The target is a carrier domain-containing protein from Mycobacterium sp. shizuoka-1. Its site is a largely helical patch with adjoining loops, mixing nonpolar and charged side chains.

Target sequence: MGTVDEKMNAAIRSALRLDSSVDLTTLEYHESPGWDSVGHMALVAALELEFDCMLDTDEILEMNSYARITSIMAGHV

Starting antibody Fv: VH: EVQLVESGGGLVQPGGSLRLSCAASGFDLFFSIIHWVRQAPGKGLEWVASIIPILDDISYADSVKGRFTISADTSKNTAYLQMNSLRAEDTAVYYCARSGLTLRERWRPYWGQGTLVTVSS VL: DIQMTQSPSSLSASVGDRVTITCRASQSFSNNVAWYQQKPGKAPKLLIYSASTLASGVPSRFSGSRSGTDFTLTISSLQPEDFATYYCQQFRYSPGALLTFGQGTKVEIK

In silico complex, binder last:
Amino acid sequence: MGTVDEKMNAAIRSALRLDSSVDLTTLEYHESPGWDSVGHMALVAALELEFDCMLDTDEILEMNSYARITSIMAGHV
Amino acid sequence: EVQLVESGGGLVQPGGSLRLSCAASGFDLFFSIIHWVRQAPGKGLEWVASIIPILDDISYADSVKGRFTISADTSKNTAYLQMNSLRAEDTAVYYCARSGLTLRERWRPYWGQGTLVTVSS
Amino acid sequence: DIQMTQSPSSLSASVGDRVTITCRASQSFSNNVAWYQQKPGKAPKLLIYSASTLASGVPSRFSGSRSGTDFTLTISSLQPEDFATYYCQQFRYSPGALLTFGQGTKVEIK
């Protein structure tokens, strides 16, 4: 079982179809490949499945960068 | 108006193949988790395979790995279970079931009526 | 992987009795547990989801609860139409989706 960051990063790479060469820390909504509206829905689904949680509307809307993903998911450990 | 209709079951000899279909209506299969669950005569429910199309995420029970393939054609809103190298113990009613991915639908599974697969000489 | 150990495998009860069925998960994850009722020749019908939330159209005599890894379905006052087999089911995502069913509990009316 990986760390919280490992679990989160695996969900991000799966949802946005990113291989290991991509530096996740630079990801931004609508700027990174694959992180458009559909990619965002996939990202939310993958995170909710991995963390077995429900993200609220404000969290989903604010989740627009890797730093924001990290901050939001820290509240769901 | 959520509906799942399984088809493609029938009688097949050991070692044979069948392809099951799960035609979905009333929801978008792309934003769903689709499961195949089977029930042998007089036995309990056994999970077989799942697919999450938006994630390209597929999983199988150990008893079917390498023999069964789950897939989805989102343009037809239909999921499939390709069953190869069938064995007598694969005899069961096969159900498809849907779990939603949205917050309000995640825990509201819907089931089809099932299709019977009989594997017998 | 999660195993769901359901008990009892069968029980007999009279109309009006309180009936309790338990599933124990091999590991503690979340409230991602559902309870189903199945009558012969029919697909399973959802009763409870998220461990304790009553599904739409299900009579209020059905309830679900959790204590640690133990999940419980209770029928507060058994009715003749409650003769059926009951299954618990847990969903887990890791890696990929995984459904695990209890072996079932057959409820017979005395």

Numbering runs sequentially along each chain. Binder residues carry VH or VL, and unprefixed residues are the target's. All structures and outcomes here come from computation, not measurement. Each step modifies the incumbent, the best design so far, and its replacements are kept only if the variant takes over.

## Step 1: Two added or removed hydroxyls

VH F31->Y alters a ring resting on M41, and VL Y93->F one resting on L49 and E50. If both replacements are made, binding is likely to be far poorer. No reliable pose emerges, so the cause is unclear.

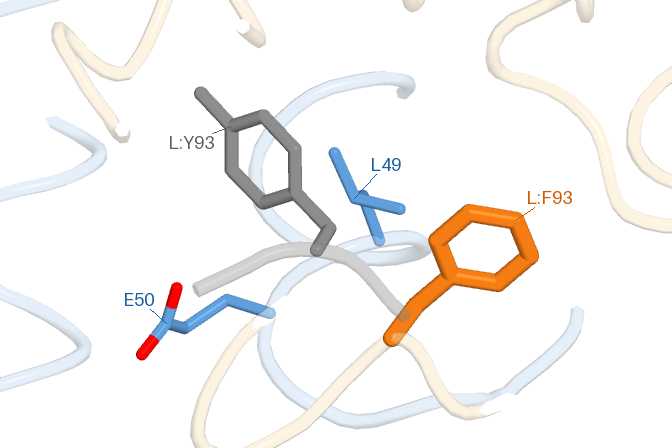
VL Y93->F beside L49 and E50, with old side chains gray, new ones orange and target residues blue. Dashes in these pictures mark polar contacts in a single prediction; the text goes by what most predictions agree on, which may be fewer bonds.

## Step 2: Adding an amide

VH F31->Y and VL Y93->F recur with VH D56->N, at an aspartate salt-bridged to R17. Following these replacements, the binder is predicted to bind far less tightly. The pose is again uncertain, and since the pair fares badly already, little is learned about the aspartate.

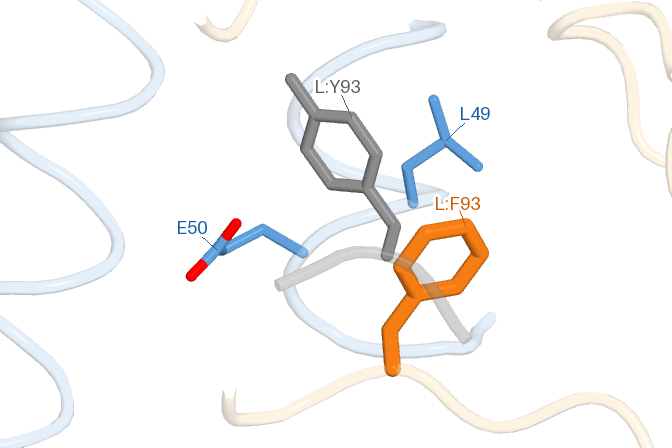
VL Y93->F near L49 and E50.

## Step 3: A ring and two lysines

In CDR-H3, VH L101->F changes a contact with A45, VH L103->K contacts with E48 and M54, and VH R106->K a grazing approach to E48 and L49. The variant is modelled to engage the target less strongly than the incumbent. Without a dependable pose, no single replacement can be blamed.

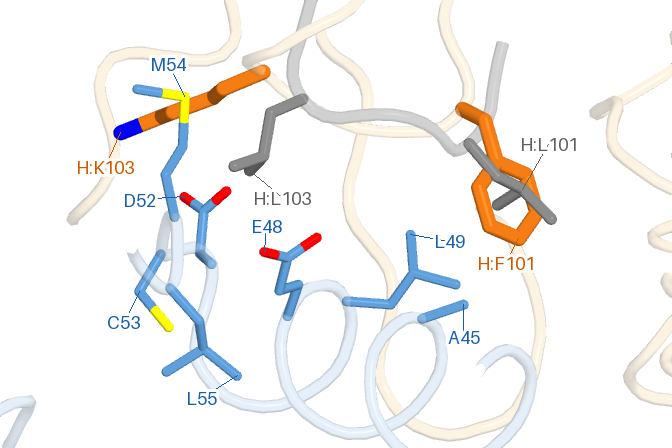
VH L103->K and VH L101->F overlaid on the earlier pose, near A45, E48, D52 and M54.

## Step 4: VH 52, 101 and 106

VH I52->L and VH R106->H alter residues skimming L49, while VH L101->W enlarges the leucine on A45. The predicted interface is far worse than the incumbent's. No trustworthy pose results, though tryptophan may be too bulky against the helix.

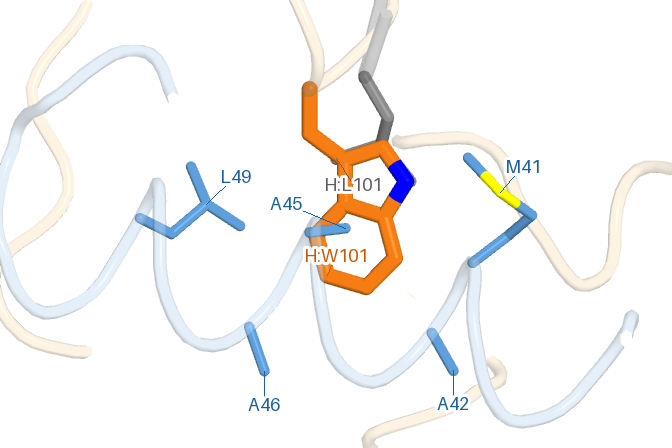
VH L101->W near A42, A45 and L49.

## Step 5: Three packing residues

VH L55->W changes a leucine lying on A15, A42 and A46, VH L101->H the contact with A45, and VL Y93->I the ring on L49 and E50. With these made, binding is likely to be much poorer. The pose is unresolved; reshaping three packing contacts together may be too disruptive.

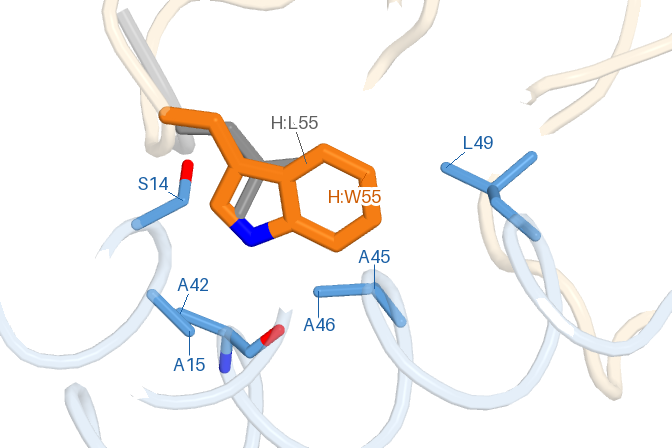
VH L55->W overlaid on the earlier pose, near A15, A42 and A46.

## Step 6: Two peripheral aromatics

VH W107->Q and VL F29->I replace residues without steady target contact. Following this change, the binder is expected to bind less tightly. The model settles on no clear pose, and contacts offer no explanation.

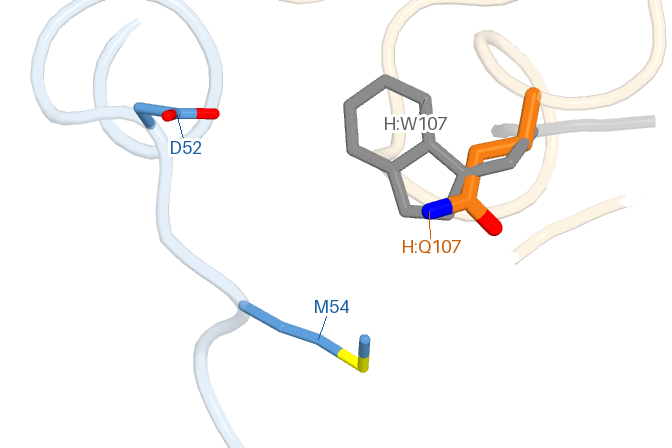
VH W107->Q, with D52 and M54.

## Step 7: Methionine and proline

VH F31->M replaces the ring on M41, and VH I52->P a residue brushing L49. The variant is predicted to engage less strongly than the incumbent. Its placement is uncertain; losing the ring or constraining CDR-H2 could each contribute.

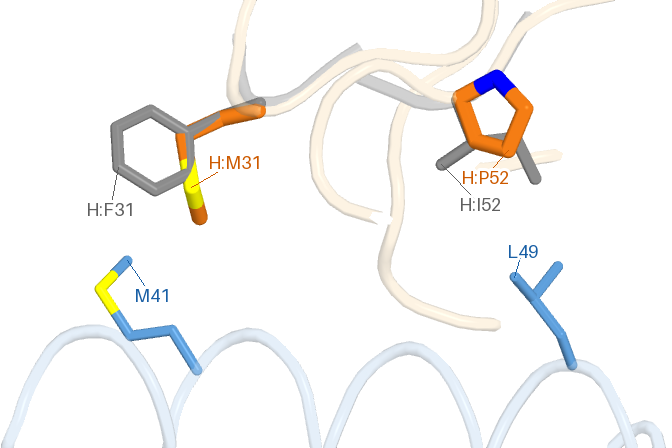
VH F31->M and VH I52->P overlaid on the earlier pose, near M41 and L49.

## Step 8: Lysine and glutamine

VH L103->K replaces the leucine on E48 and M54, alongside VH W107->Q, which has no steady partner. The predicted interface is better, making this the incumbent.

VH K103 forms a salt bridge with D52 and a hydrogen bond to its backbone, while VH Q107 remains uninvolved. VH R106 now packs against L49, and VL S30 loses its hold on D52. Charge pairing plausibly explains the gain, although both replacements appeared earlier in poorer combinations, so context matters.

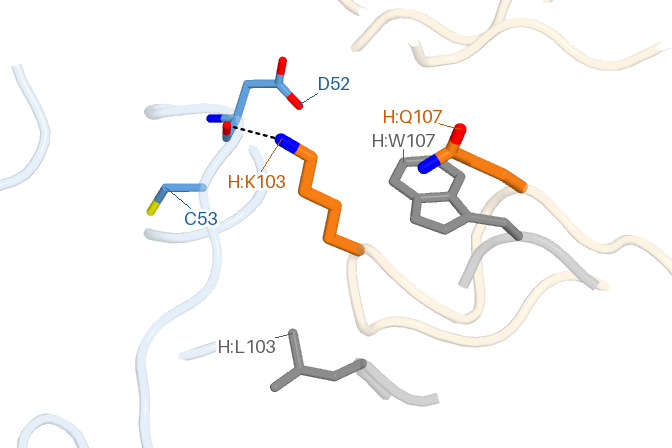
VH L103->K and VH W107->Q, with the old binder overlaid on the new pose, near D52 and C53.

## Step 9: Neighbours in CDR-H2

VH L55->M changes the leucine on A15, A42 and A46, and VH D56->N an aspartate now only grazing R17. If these are made, binding is likely to be poorer. Methionine retains A42 and A46 but loses A15, and asparagine still grazes R17. Reduced packing and lost charge may outweigh a new backbone hydrogen bond from VH P53 to R17.

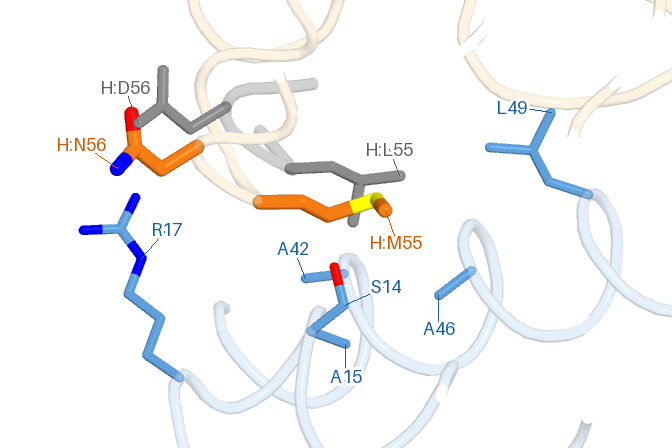
VH L55->M and VH D56->N near A15, R17, A42 and A46.

## Step 10: VH 103 and two VL positions

VH K103->L replaces the lysine bonded to D52, while VL F29->I and VL S52->T change residues lacking steady contacts. Following these replacements, predicted binding is less tight. Leucine merely rests on D52, and the VL positions stay uninvolved, which supports a role for the lysine's charge.

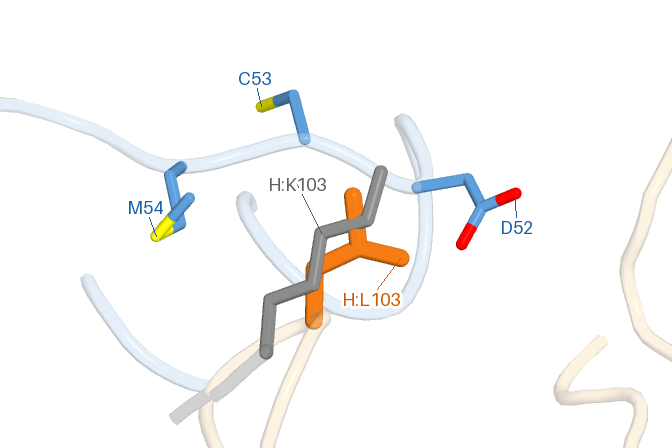
VH K103->L near D52, C53 and M54.

## Step 11: VH 30, VH 54 and VL 30

VH F30->H alters a ring on V38, and VL S30->I a serine skimming D52. VH I54->L changes a residue that packs against M41 and A42 and hydrogen-bonds through its backbone to R17. The variant is modelled to engage less strongly. Of these contacts only A42 survives, suggesting that even an isomer's shape can matter.

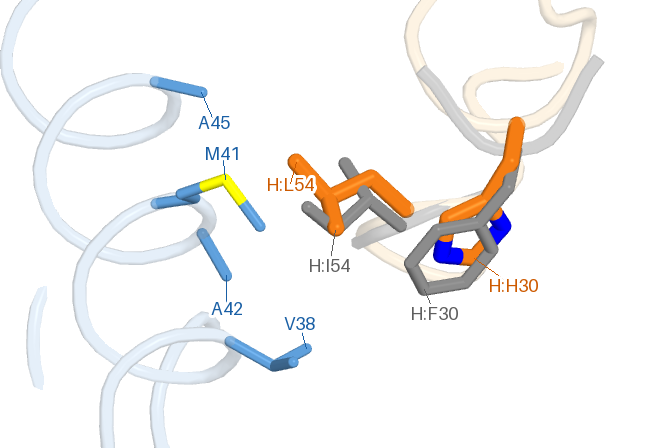
VH I54->L and VH F30->H near V38, M41 and A42.

## Step 12: Leucine and tyrosine

VH T102->L replaces a threonine barely reaching E48, and VH R106->Y an arginine lying on L49 and salt-bridged to D52. The predicted interface is far better, and the variant becomes the incumbent.

VH L102 packs against M41, V44 and A45, whereas VH Y106 makes no steady contact. VH K103 trades its hydrogen bond to the D52 backbone for a backbone hydrogen bond with E48, and gains M54. Covering the nonpolar helix face with leucine is the likeliest source of the gain.

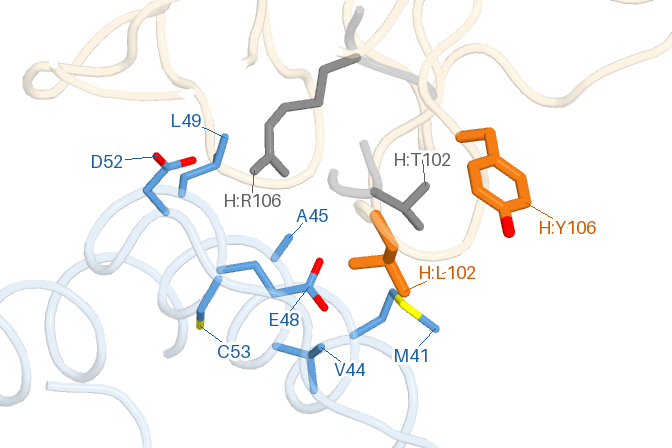
VH T102->L and VH R106->Y near M41, V44, A45, L49 and D52.

## Step 13: VH 106 and CDR-L3

VH Y106->R and VL L98->I change residues without steady partners, and VL P95->S a proline brushing E50. If these are made, binding is likely to be better, and all three are carried forward. The restored arginine forms a salt bridge with E48 and packs against L49. Neither new VL residue holds a contact, so the arginine probably contributes most.

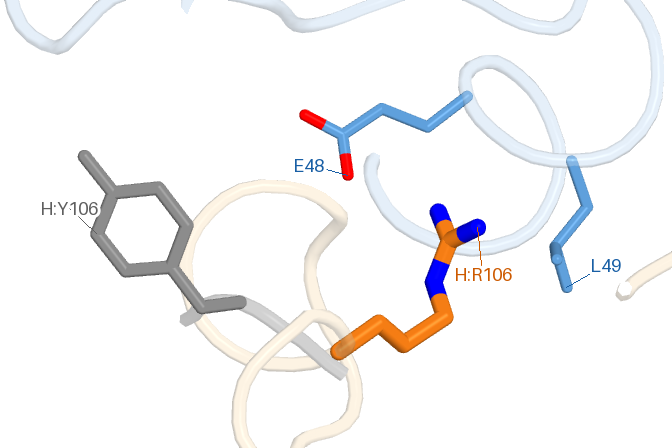
VH Y106->R beside E48 and L49.

## Step 14: Three charged positions

VH D56->Q replaces the salt-bridge partner of R17, and VH K103->V the lysine engaging E48, D52 and M54. VH R104->E reverses a charge skimming M54, D56 and T57. Following these replacements, the binder is expected to bind far less tightly.

Glutamine hydrogen-bonds to R17, valine rests on D52 and C53, and glutamate has no steady partner. VH L102 loses V44 and A45. Although VH R106 picks up D52, the loop probably suffers from becoming less positive beside an acidic surface.

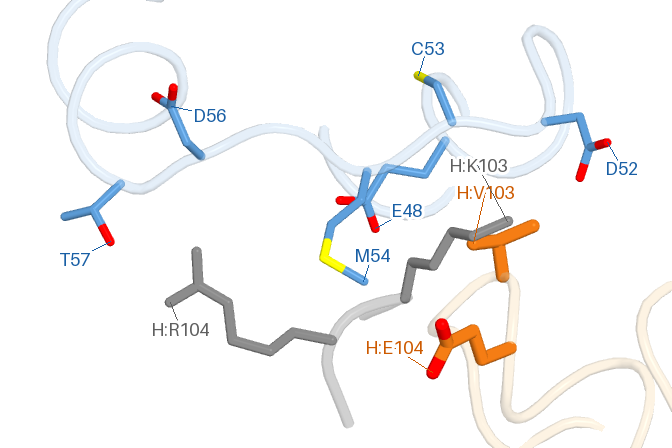
VH K103->V and VH R104->E near E48, D52, M54 and D56.

## Step 15: Two small trims

VH I54->V shortens the residue contacting R17, M41 and A42, and VL Y93->F removes the hydroxyl from the ring on L49 and E50. The variant is predicted to engage about as strongly as the incumbent, which stays.

Valine loses only M41, VH F31 gains V38, and phenylalanine keeps both partners. The hydroxyl seems dispensable, casting suspicion on VH F31->Y in step 1, albeit in a different background.

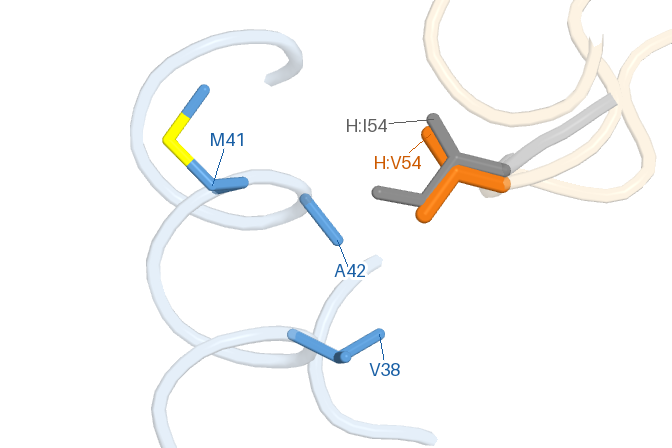
VH I54->V near V38, M41 and A42.

## Step 16: One larger, one smaller

VH L55->Y enlarges the leucine on A42 and A46, while VH L102->A shortens the one on M41, V44 and A45. The predicted interface is far worse. Tyrosine adds A15, L49 and hydrogen bonds to the backbone of A42 and A46, but alanine only grazes E48, and VH I54 loses M41. The added contacts apparently cannot repay uncovering the nonpolar patch.

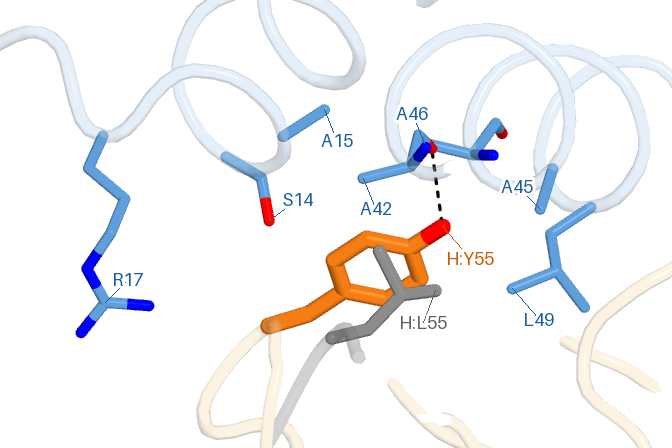
VH L55->Y near A15, A42, A46 and L49.

## Step 17: Two arginines

VH R104->Q changes a residue brushing M54, D56 and T57, and VH R106->M the one engaging E48 and L49. With both made, binding is likely to be poorer. Glutamine stays marginal and methionine holds no steady contact, pointing again to the value of arginine beside E48.

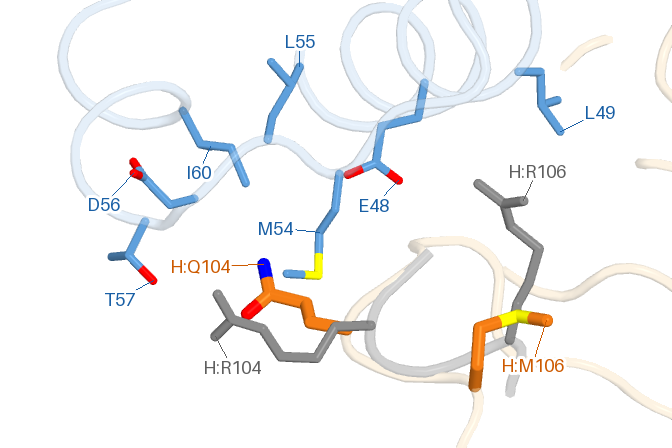
VH R104->Q and VH R106->M near E48, L49, M54 and T57.

## Step 18: Methionine and serine

VH L101->M changes the contact with A45, and VL Y93->S removes the ring on L49 and E50. Following these replacements, predicted binding is far less tight. No reliable pose remains; losing the ring is a plausible but unisolated cause.

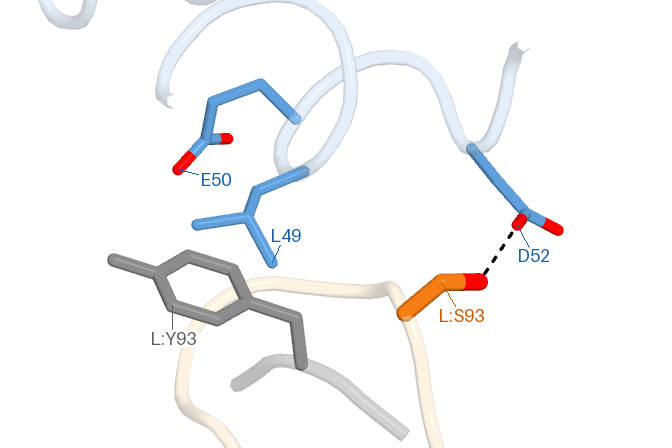
VL Y93->S near L49, E50 and D52.

## The resulting design

The best design comes from step 13 and carries VH T102->L, VH L103->K, VH W107->Q, VL P95->S and VL L98->I. Its interface is confidently modelled, and its predicted binding is far better than at the start.

Final sequence: VH: EVQLVESGGGLVQPGGSLRLSCAASGFDLFFSIIHWVRQAPGKGLEWVASIIPILDDISYADSVKGRFTISADTSKNTAYLQMNSLRAEDTAVYYCARSGLLKRERQRPYWGQGTLVTVSS VL: DIQMTQSPSSLSASVGDRVTITCRASQSFSNNVAWYQQKPGKAPKLLIYSASTLASGVPSRFSGSRSGTDFTLTISSLQPEDFATYYCQQFRYSSGAILTFGQGTKVEIK

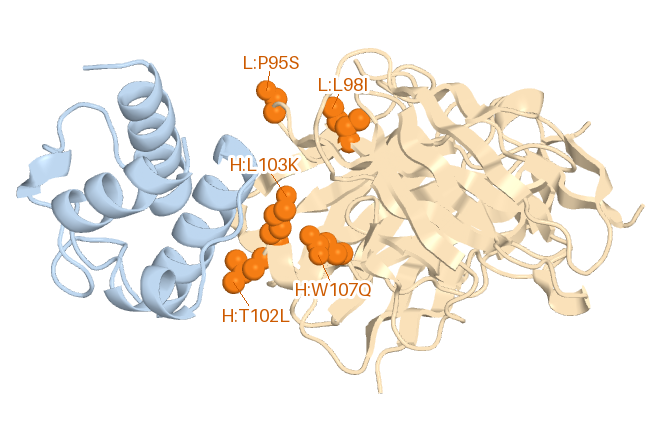
The final complex, with the target pale blue, the binder pale orange and side chains differing from the start as orange spheres.

The predictions favor nonpolar cover for the helix face: leucine at VH 102 over M41, V44 and A45, supported by VH F31, VH L55, VH L101 and isoleucine or valine at VH 54. L49 is covered by VL F91 and an aromatic ring at VL 93.

Around this core they favor complementary charges: VH K103 for D52, VH R106 for E48 and VH D56 for R17, with VL S30 and VL N32 hydrogen-bonding to D52. They disfavor shrinking VH 102, stripping positive charge from CDR-H3, and replacing VH F31, VH L55, VH L101 or the VL 93 ring, though each warning rests on replacements made in combination.